Designing a nanobody against a PAS domain S-box-containing protein

The target is a PAS domain S-box-containing protein from Flavobacteriaceae: MSEMKLYDKAAERFYRSKPLNCFPLLSHDFTCNYFDAFCEHFSDSSDLWQLSQVNNWDGFTERDKNSIKENLVVIVTDMNLKIVFASSNISDLTGYKKNEVIGRKPSMFQGSETSESVKNRIRTAVGQGRSFEETLINYKKNGSPYTCSIKGKPLFDKKGELVNFIAYERAVA

The starting nanobody, numbered sequentially along its chain: QVQLQESGGGLVQAGGSLRLSCAASGSVSDFPAMGWYRQAPGKQREFVAISEDVFLDYAGSVKGRFTISRDNAKNTVYLQMNSLEPEDTAVYYCNVRANLKAYWGQGTQVTVSA

The predicted pose of the binder on its target:
């Protein structure tokens, strides 16, 4: 399946799964603010779960699902390292909105002070289908550097083929 | 070519313990991830535990009762199963990853009687 067809499927499921009811018996302003935050976390989790079903992931665990609730930034790529999913909080970490990163590579966050040895270790782990944990300098949309902790792991389908990589990211001091 | 040899299943009373093992061999010498899944009759296969380079993980239903460990010199993964319950009755499958592929064992039956 092409990356665009997968992206279109994810977008379709996202719109179909969104709750339309933001108006319980309480004040609209208070209720909508609470529901807006809840709906964002629900939408990210639902989209990630739907992606796991479309790609037939094996071993996608409760810990992986809980990462969005723990406010980690979650990124999923295809085998060419093009981003096919990003959690909504990516804008808080990077300054890019999720629709600005889909279809691009995570190298879009790198810059002049990003260590070549760290990049090479990540490249090697990805090529070997291995998990990795690294800390590297990344750059926000406005050009400001930040130190990023990244933990990545391969995702295999139920036929045993490597189909995606998932990464969990946060800023560190 | 990867071959998996599973052992350690059997019948045990509730509250008992079993230790599963799975030895991986073949033309590949590096196994970044080794773990266990299980399938009860009439249910889908479910994740149990995995040991990978950067983390260990467990299904919530077995956390605190099961312990995964491995011997990298022997390319063998173990699942120590304590405080077994009848709901743990299933065929347990070894799963290993090598050379950008995941491999499955034939499965070993674990039966926990009340």

Every structure and binding outcome here comes from prediction, with nothing measured.

1. Problem: The starting nanobody is our template, the design to beat. What happens when K101E reverses a charge in its CDR3?

Solution: The design ranks lower, and the template stays. Neither version settles into a reliable position on the target, so contacts cannot explain the difference.

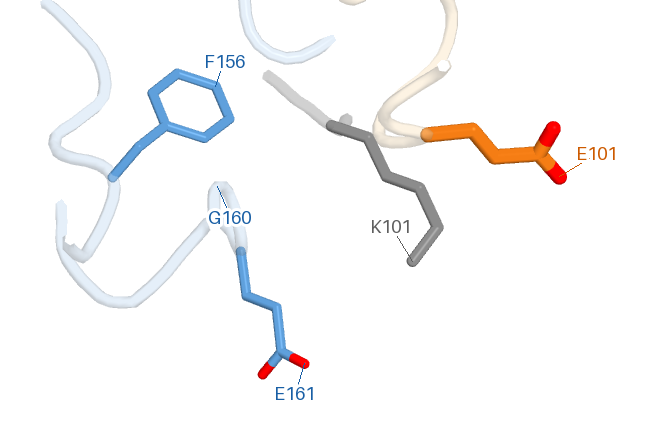
K101E is shown near target F156, G160 and E161, with the old side chain gray, the new one orange and target residues blue. Here and below, any dashes link polar atoms that lie close in one sampled model; the description keeps to bonds found in a majority of the models.

2. Problem: How does V54M, a longer hydrophobic side chain in CDR2, compare?

Solution: Its predicted effect is negative, so we keep valine. The binder's placement is again uncertain before and after, leaving no contact to blame.

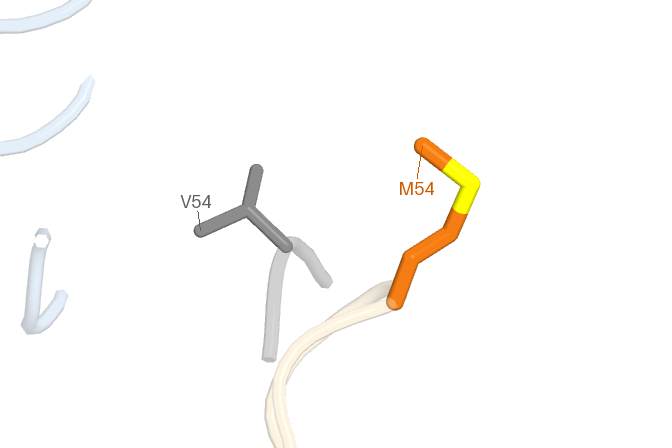
V54M is shown with the old binder laid onto the new pose and no target residue close enough to draw.

3. Problem: What comes of replacing a CDR1 proline with serine, P32S?

Solution: This design ranks higher and becomes the template. The binder now takes a credible pose, with S32 resting against target R130. Proline restricts the backbone, so removing it may let the loop adapt to the target.

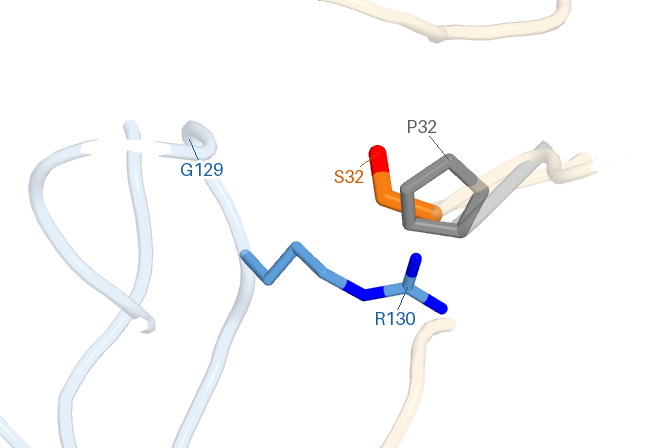
P32S is shown beside target G129 and R130.

4. Problem: A102R puts a long, positive side chain in CDR3. How does it fare?

Solution: The modelled interaction gets much stronger, and the swap joins the template. A102 lay against target G160, with a hydrogen bond between their backbones. R102 instead forms a salt bridge with target D58.

Elsewhere, binder Y37 gains a hydrogen bond to D58 while binder W104 leaves it. The binder's V54 backbone bonds to target K151, and its L100 meets target F156. The gain could come from this wider rearrangement as much as from the charge pair.

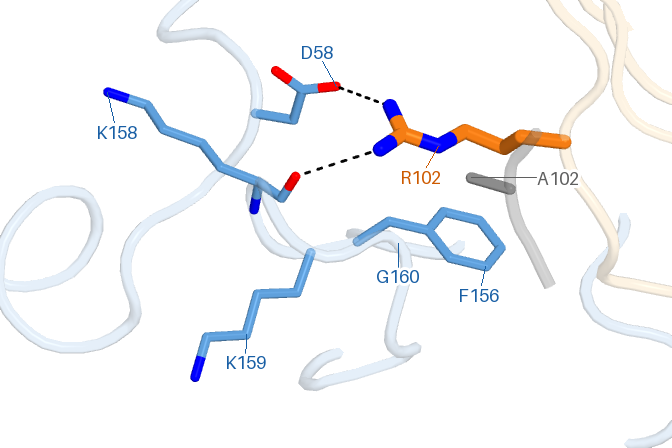
A102R is shown with target D58, F156, K158, K159 and G160.

5. Problem: Does it matter if E52D shortens an acidic side chain in CDR2?

Solution: The swap is computed to be favorable, and we carry it forward. E52 only grazed target S131, K153 and P154, whereas D52 hydrogen-bonds to S131. A well-placed polar group may be what helps, although the backbones of binder D53 and V54 lose their bonds to S131, and V54 also loses its bond to target K151.

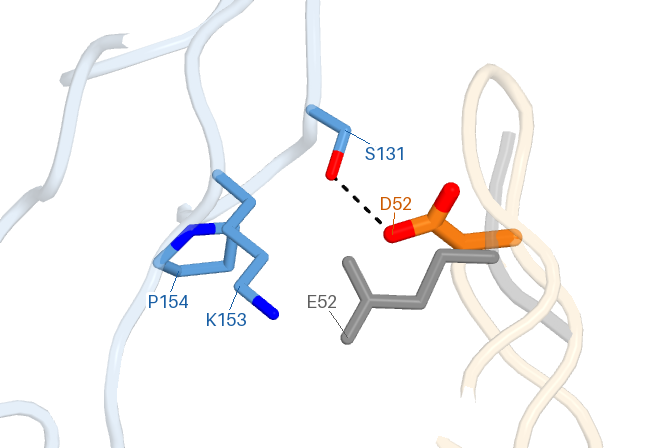
E52D is shown with target S131, K153 and P154.

6. Problem: What if D52Q makes that position longer and neutral?

Solution: The design ranks about level, so D52 stays. Q52 bonds to target S131 through its own backbone. Binder D53 bonds to the S131 backbone, and binder V54 stops packing on S131 but regains backbone bonds to it and to target K151. These arrangements seem interchangeable, which suggests that neither negative charge nor shortness is essential at 52.

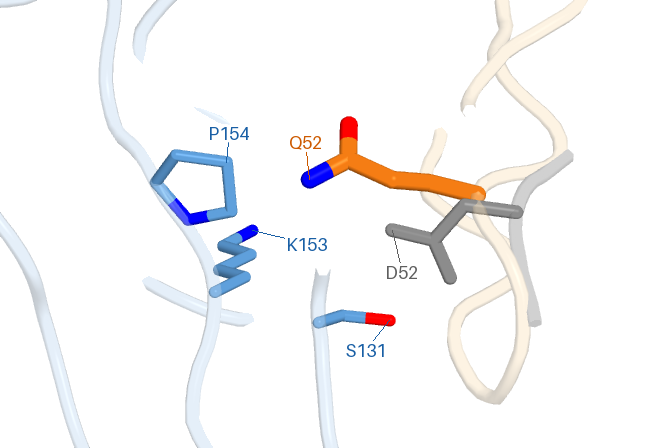
D52Q is shown with target S131, K153 and P154.

7. Problem: Next door in CDR2, D53H trades an acid for an imidazole ring. What is the result?

Solution: The predicted effect is roughly neutral, and the template is unchanged. D53 formed a salt bridge with target R130, while H53 lies against target S131 and hydrogen-bonds to its backbone. Binder R102 also moves off target G160. One polar attachment can apparently stand in for another here.

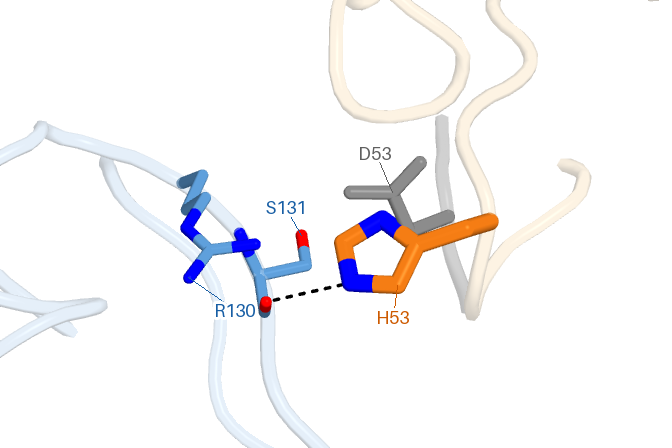
D53H is shown beside target R130 and S131.

8. Problem: F55L keeps a CDR2 residue hydrophobic but removes its ring. How does that rank?

Solution: It ranks far lower and is dropped. F55 nestles among target R63, S131, K151, G152, K153 and Y168. With leucine, the binder no longer has a dependable pose. A broad, flat ring probably fills this patch, against the tyrosine and the carbon stems of the basic residues, in a way leucine cannot.

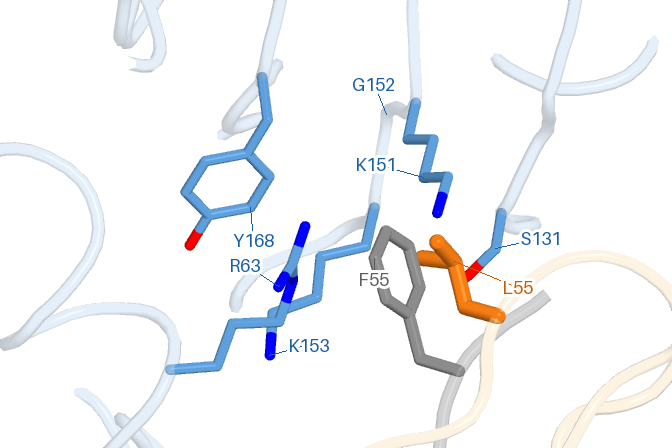
F55L is shown among target R63, S131, K151, G152, K153 and Y168.

9. Problem: What does removing a CDR2 side chain with D53G do?

Solution: The modelled interaction gets weaker, so we retain D53. The salt bridge to target R130 goes, and glycine makes no lasting contact. The backbone bond between binder Y58 and target E62 is lost too. Since histidine is tolerated, the likely cost is having no side-chain attachment, or a looser loop, more than losing the charge.

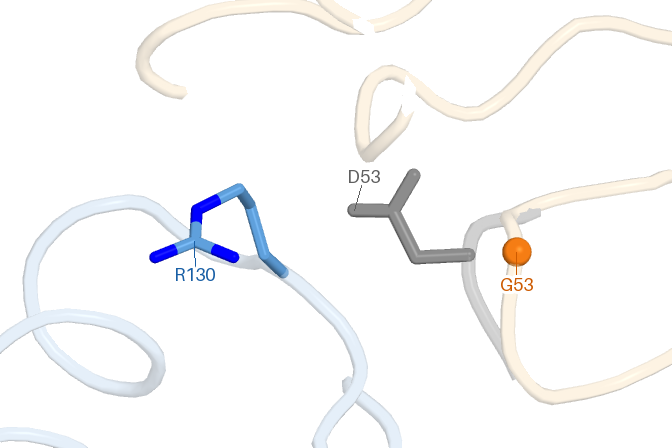
D53G is shown beside target R130.

10. Problem: And what about glycine one position earlier, D52G?

Solution: This swap is computed to be strongly unfavorable and is set aside. The hydrogen bond to target S131 dwindles to a faint touch, and binder V54 no longer packs on target K151. Aspartate or glutamine may hold this stretch of CDR2 in a shape that flexible glycine does not maintain.

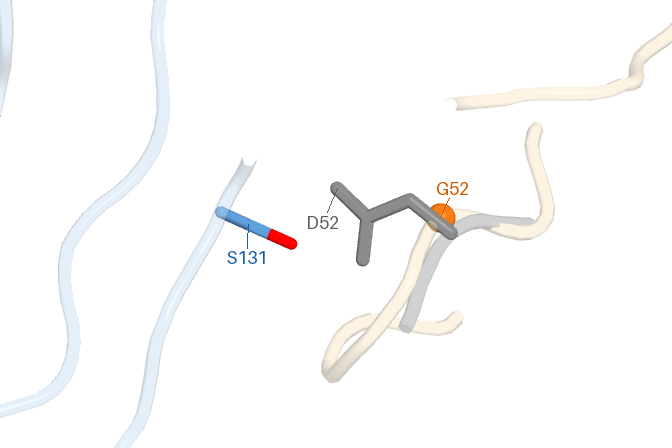
D52G is shown beside target S131.

11. Problem: How does the design respond to V54S, a small polar residue in CDR2?

Solution: The predicted effect is strongly negative, and valine stays. V54 packs on target S131, F132, E133 and K151. S54 keeps the packing on S131 and F132 and adds hydrogen bonds to S131, K151 and the F132 backbone, while binder R102 leaves target G160. The new bonds apparently cannot repay the loss of valine's nonpolar fit, perhaps because polar groups must shed water to form them.

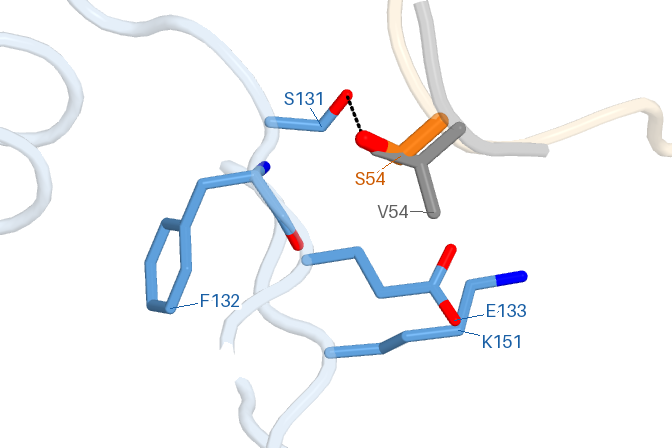
V54S is shown with target S131, F132, E133 and K151.

12. Problem: What follows from an acid at the same position, V54E?

Solution: The design ranks far lower and is not kept. Valine's packing gives way to an uncertain placement of the whole binder. Glutamate could pair with target K151, but it would also approach the like charge of target E133. Together with serine and methionine, this suggests a preference for a compact, nonpolar residue, though methionine was tried before there was a reliable pose.

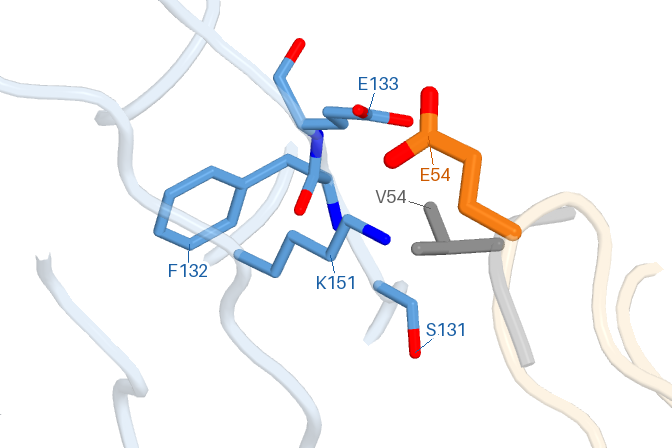
V54E is shown laid onto the earlier design's pose, with target S131, F132, E133 and K151.

13. Problem: D30I replaces a CDR1 acid with a hydrophobic residue. What changes?

Solution: The modelled interaction is about as strong as before, and the template stands. D30 had a salt bridge with target R130, and I30 finds no persistent partner. That bridge seems dispensable, possibly because binder D53 also pairs with R130.

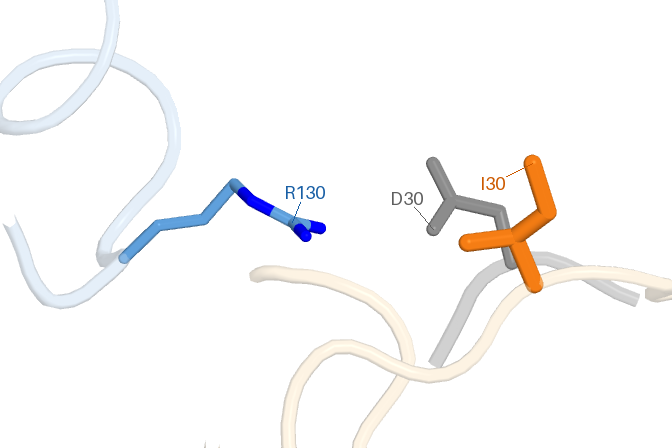
D30I is shown beside target R130.

14. Problem: What is the effect of giving CDR3 a negative charge with N99D?

Solution: It is computed to be unfavorable, so N99 remains. Asparagine only brushed target Q128 and R130, and aspartate makes no steady contact despite the nearby arginine. Binder L56 and Y58 lose their backbone bonds to target R63 and E62, respectively. The cost may lie in a shift of the binder, which the local contacts do not explain.

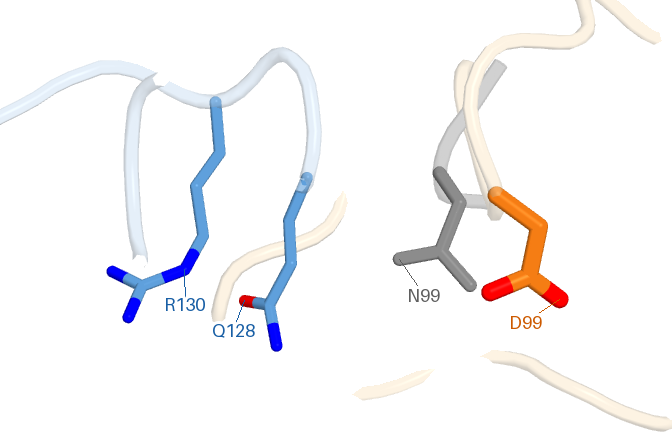
N99D is shown near target Q128 and R130.

15. Problem: Where does R102G, which strips a side chain from CDR3, leave us?

Solution: The ranking hardly moves, and R102 stays. In the template, arginine forms a salt bridge with target D58, bonds to the target K158 backbone and packs on target G160. Glycine keeps none of this, and binder L56 loses its backbone bond to target R63. The salt bridge is therefore unlikely to be essential in this template, and the contacts leave open why arginine and glycine do equally well.

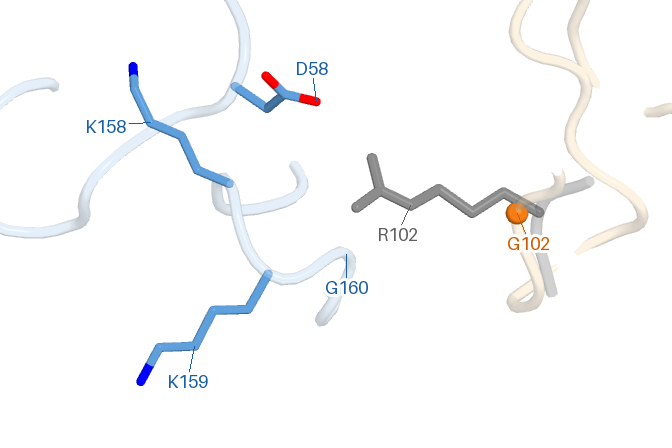
R102G is shown with target D58, K158, K159 and G160.

16. Problem: How does an aromatic residue in CDR3, R97Y, compare with arginine?

Solution: The modelled interaction gets much weaker, and we discard the swap. R97 lies against target F156. Y97 keeps that contact and adds target G129, but binder Y58 and framework residue K63 both lose their contacts with target E62. The rigid ring may tilt the binder, gaining locally at the expense of a distant edge.

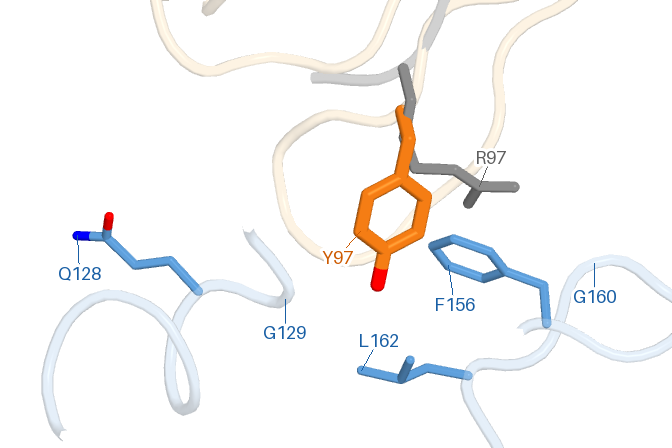
R97Y is shown with target Q128, G129, F156, G160 and L162.

17. Problem: What happens when D57R reverses a charge in CDR2?

Solution: The swap is computed to be highly unfavorable, so D57 is retained. Aspartate packs on target T61 and R63 and forms salt bridges with target R63 and K153. With arginine, no convincing pose remains. A bulky positive group is probably repelled by the basic residues that held the acid.

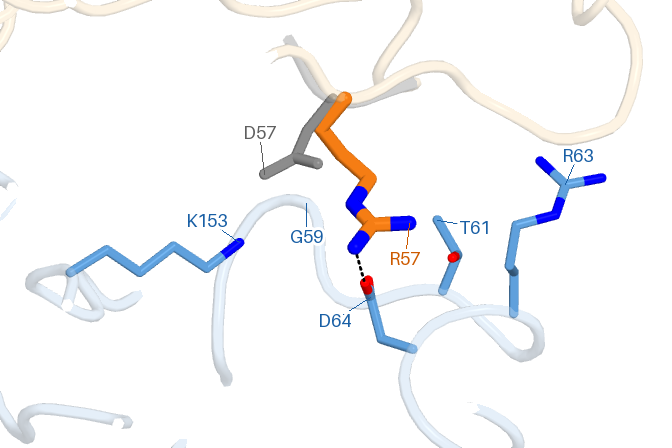
D57R is shown with target G59, T61, R63, D64 and K153.

18. Problem: F31D exchanges a CDR1 ring for an acid. How does this design do?

Solution: It ranks far lower, and F31 stays. Phenylalanine scarcely reached target R130, whereas D31 packs against it and forms a salt bridge, so the contacts do not account for the drop. The ring may support the loop's own shape, or another acid near binder D30 and D53 may crowd like charges.

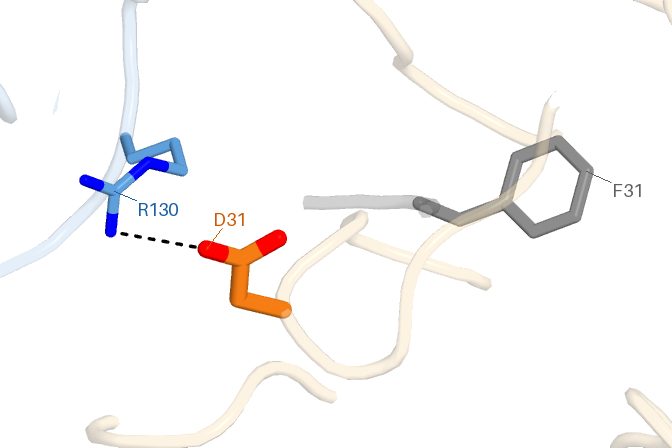
F31D is shown beside target R130, with the old binder laid onto the new pose.

The best design overall is the template carrying P32S, A102R and E52D. It ranks far higher than the start and has a confidently predicted interface: QVQLQESGGGLVQAGGSLRLSCAASGSVSDFSAMGWYRQAPGKQREFVAISDDVFLDYAGSVKGRFTISRDNAKNTVYLQMNSLEPEDTAVYYCNVRANLKRYWGQGTQVTVSA

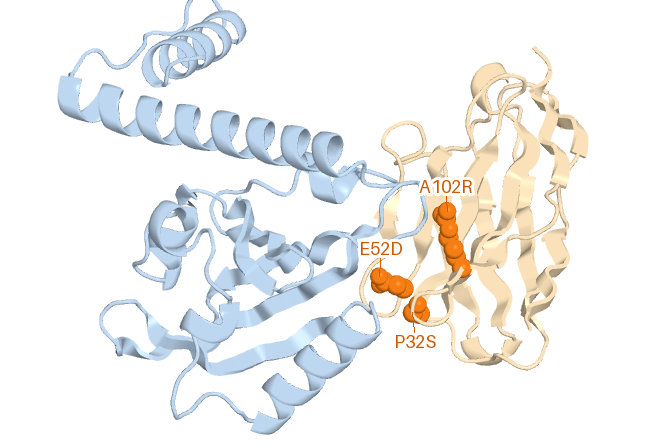
The final complex shows the target in pale blue, the binder in pale orange and the side chains that differ from the start as orange spheres.

What does this target want from a binder? The predictions favor an interface carried by CDR2. They call for a compact, nonpolar valine at binder position 54 against target S131 to E133 and K151, an aromatic ring at 55 among target R63, K151 to K153 and Y168, and an acid at 57 facing target R63 and K153. Aspartate or glutamine suits 52, and aspartate or histidine suits 53, beside target R130 and S131.

Around that core, the predictions favor serine over proline at binder position 32, phenylalanine at 31, asparagine at 99, and arginine at 97 against target F156. Arginine outranks alanine at 102, although glycine matches it in the final template. Binder Y37, F47, L56, Y58, K63 and L100 also contact the target, but their preferences are untested.

The predictions argue against glycine at 52 or 53, polar residues at 54, leucine at 55, positive charge at 57, tyrosine at 97 and acids at 31 or 99. They also caution against valuing a swap by its new bonds alone, since an added hydrogen bond or salt bridge can accompany a much lower rank.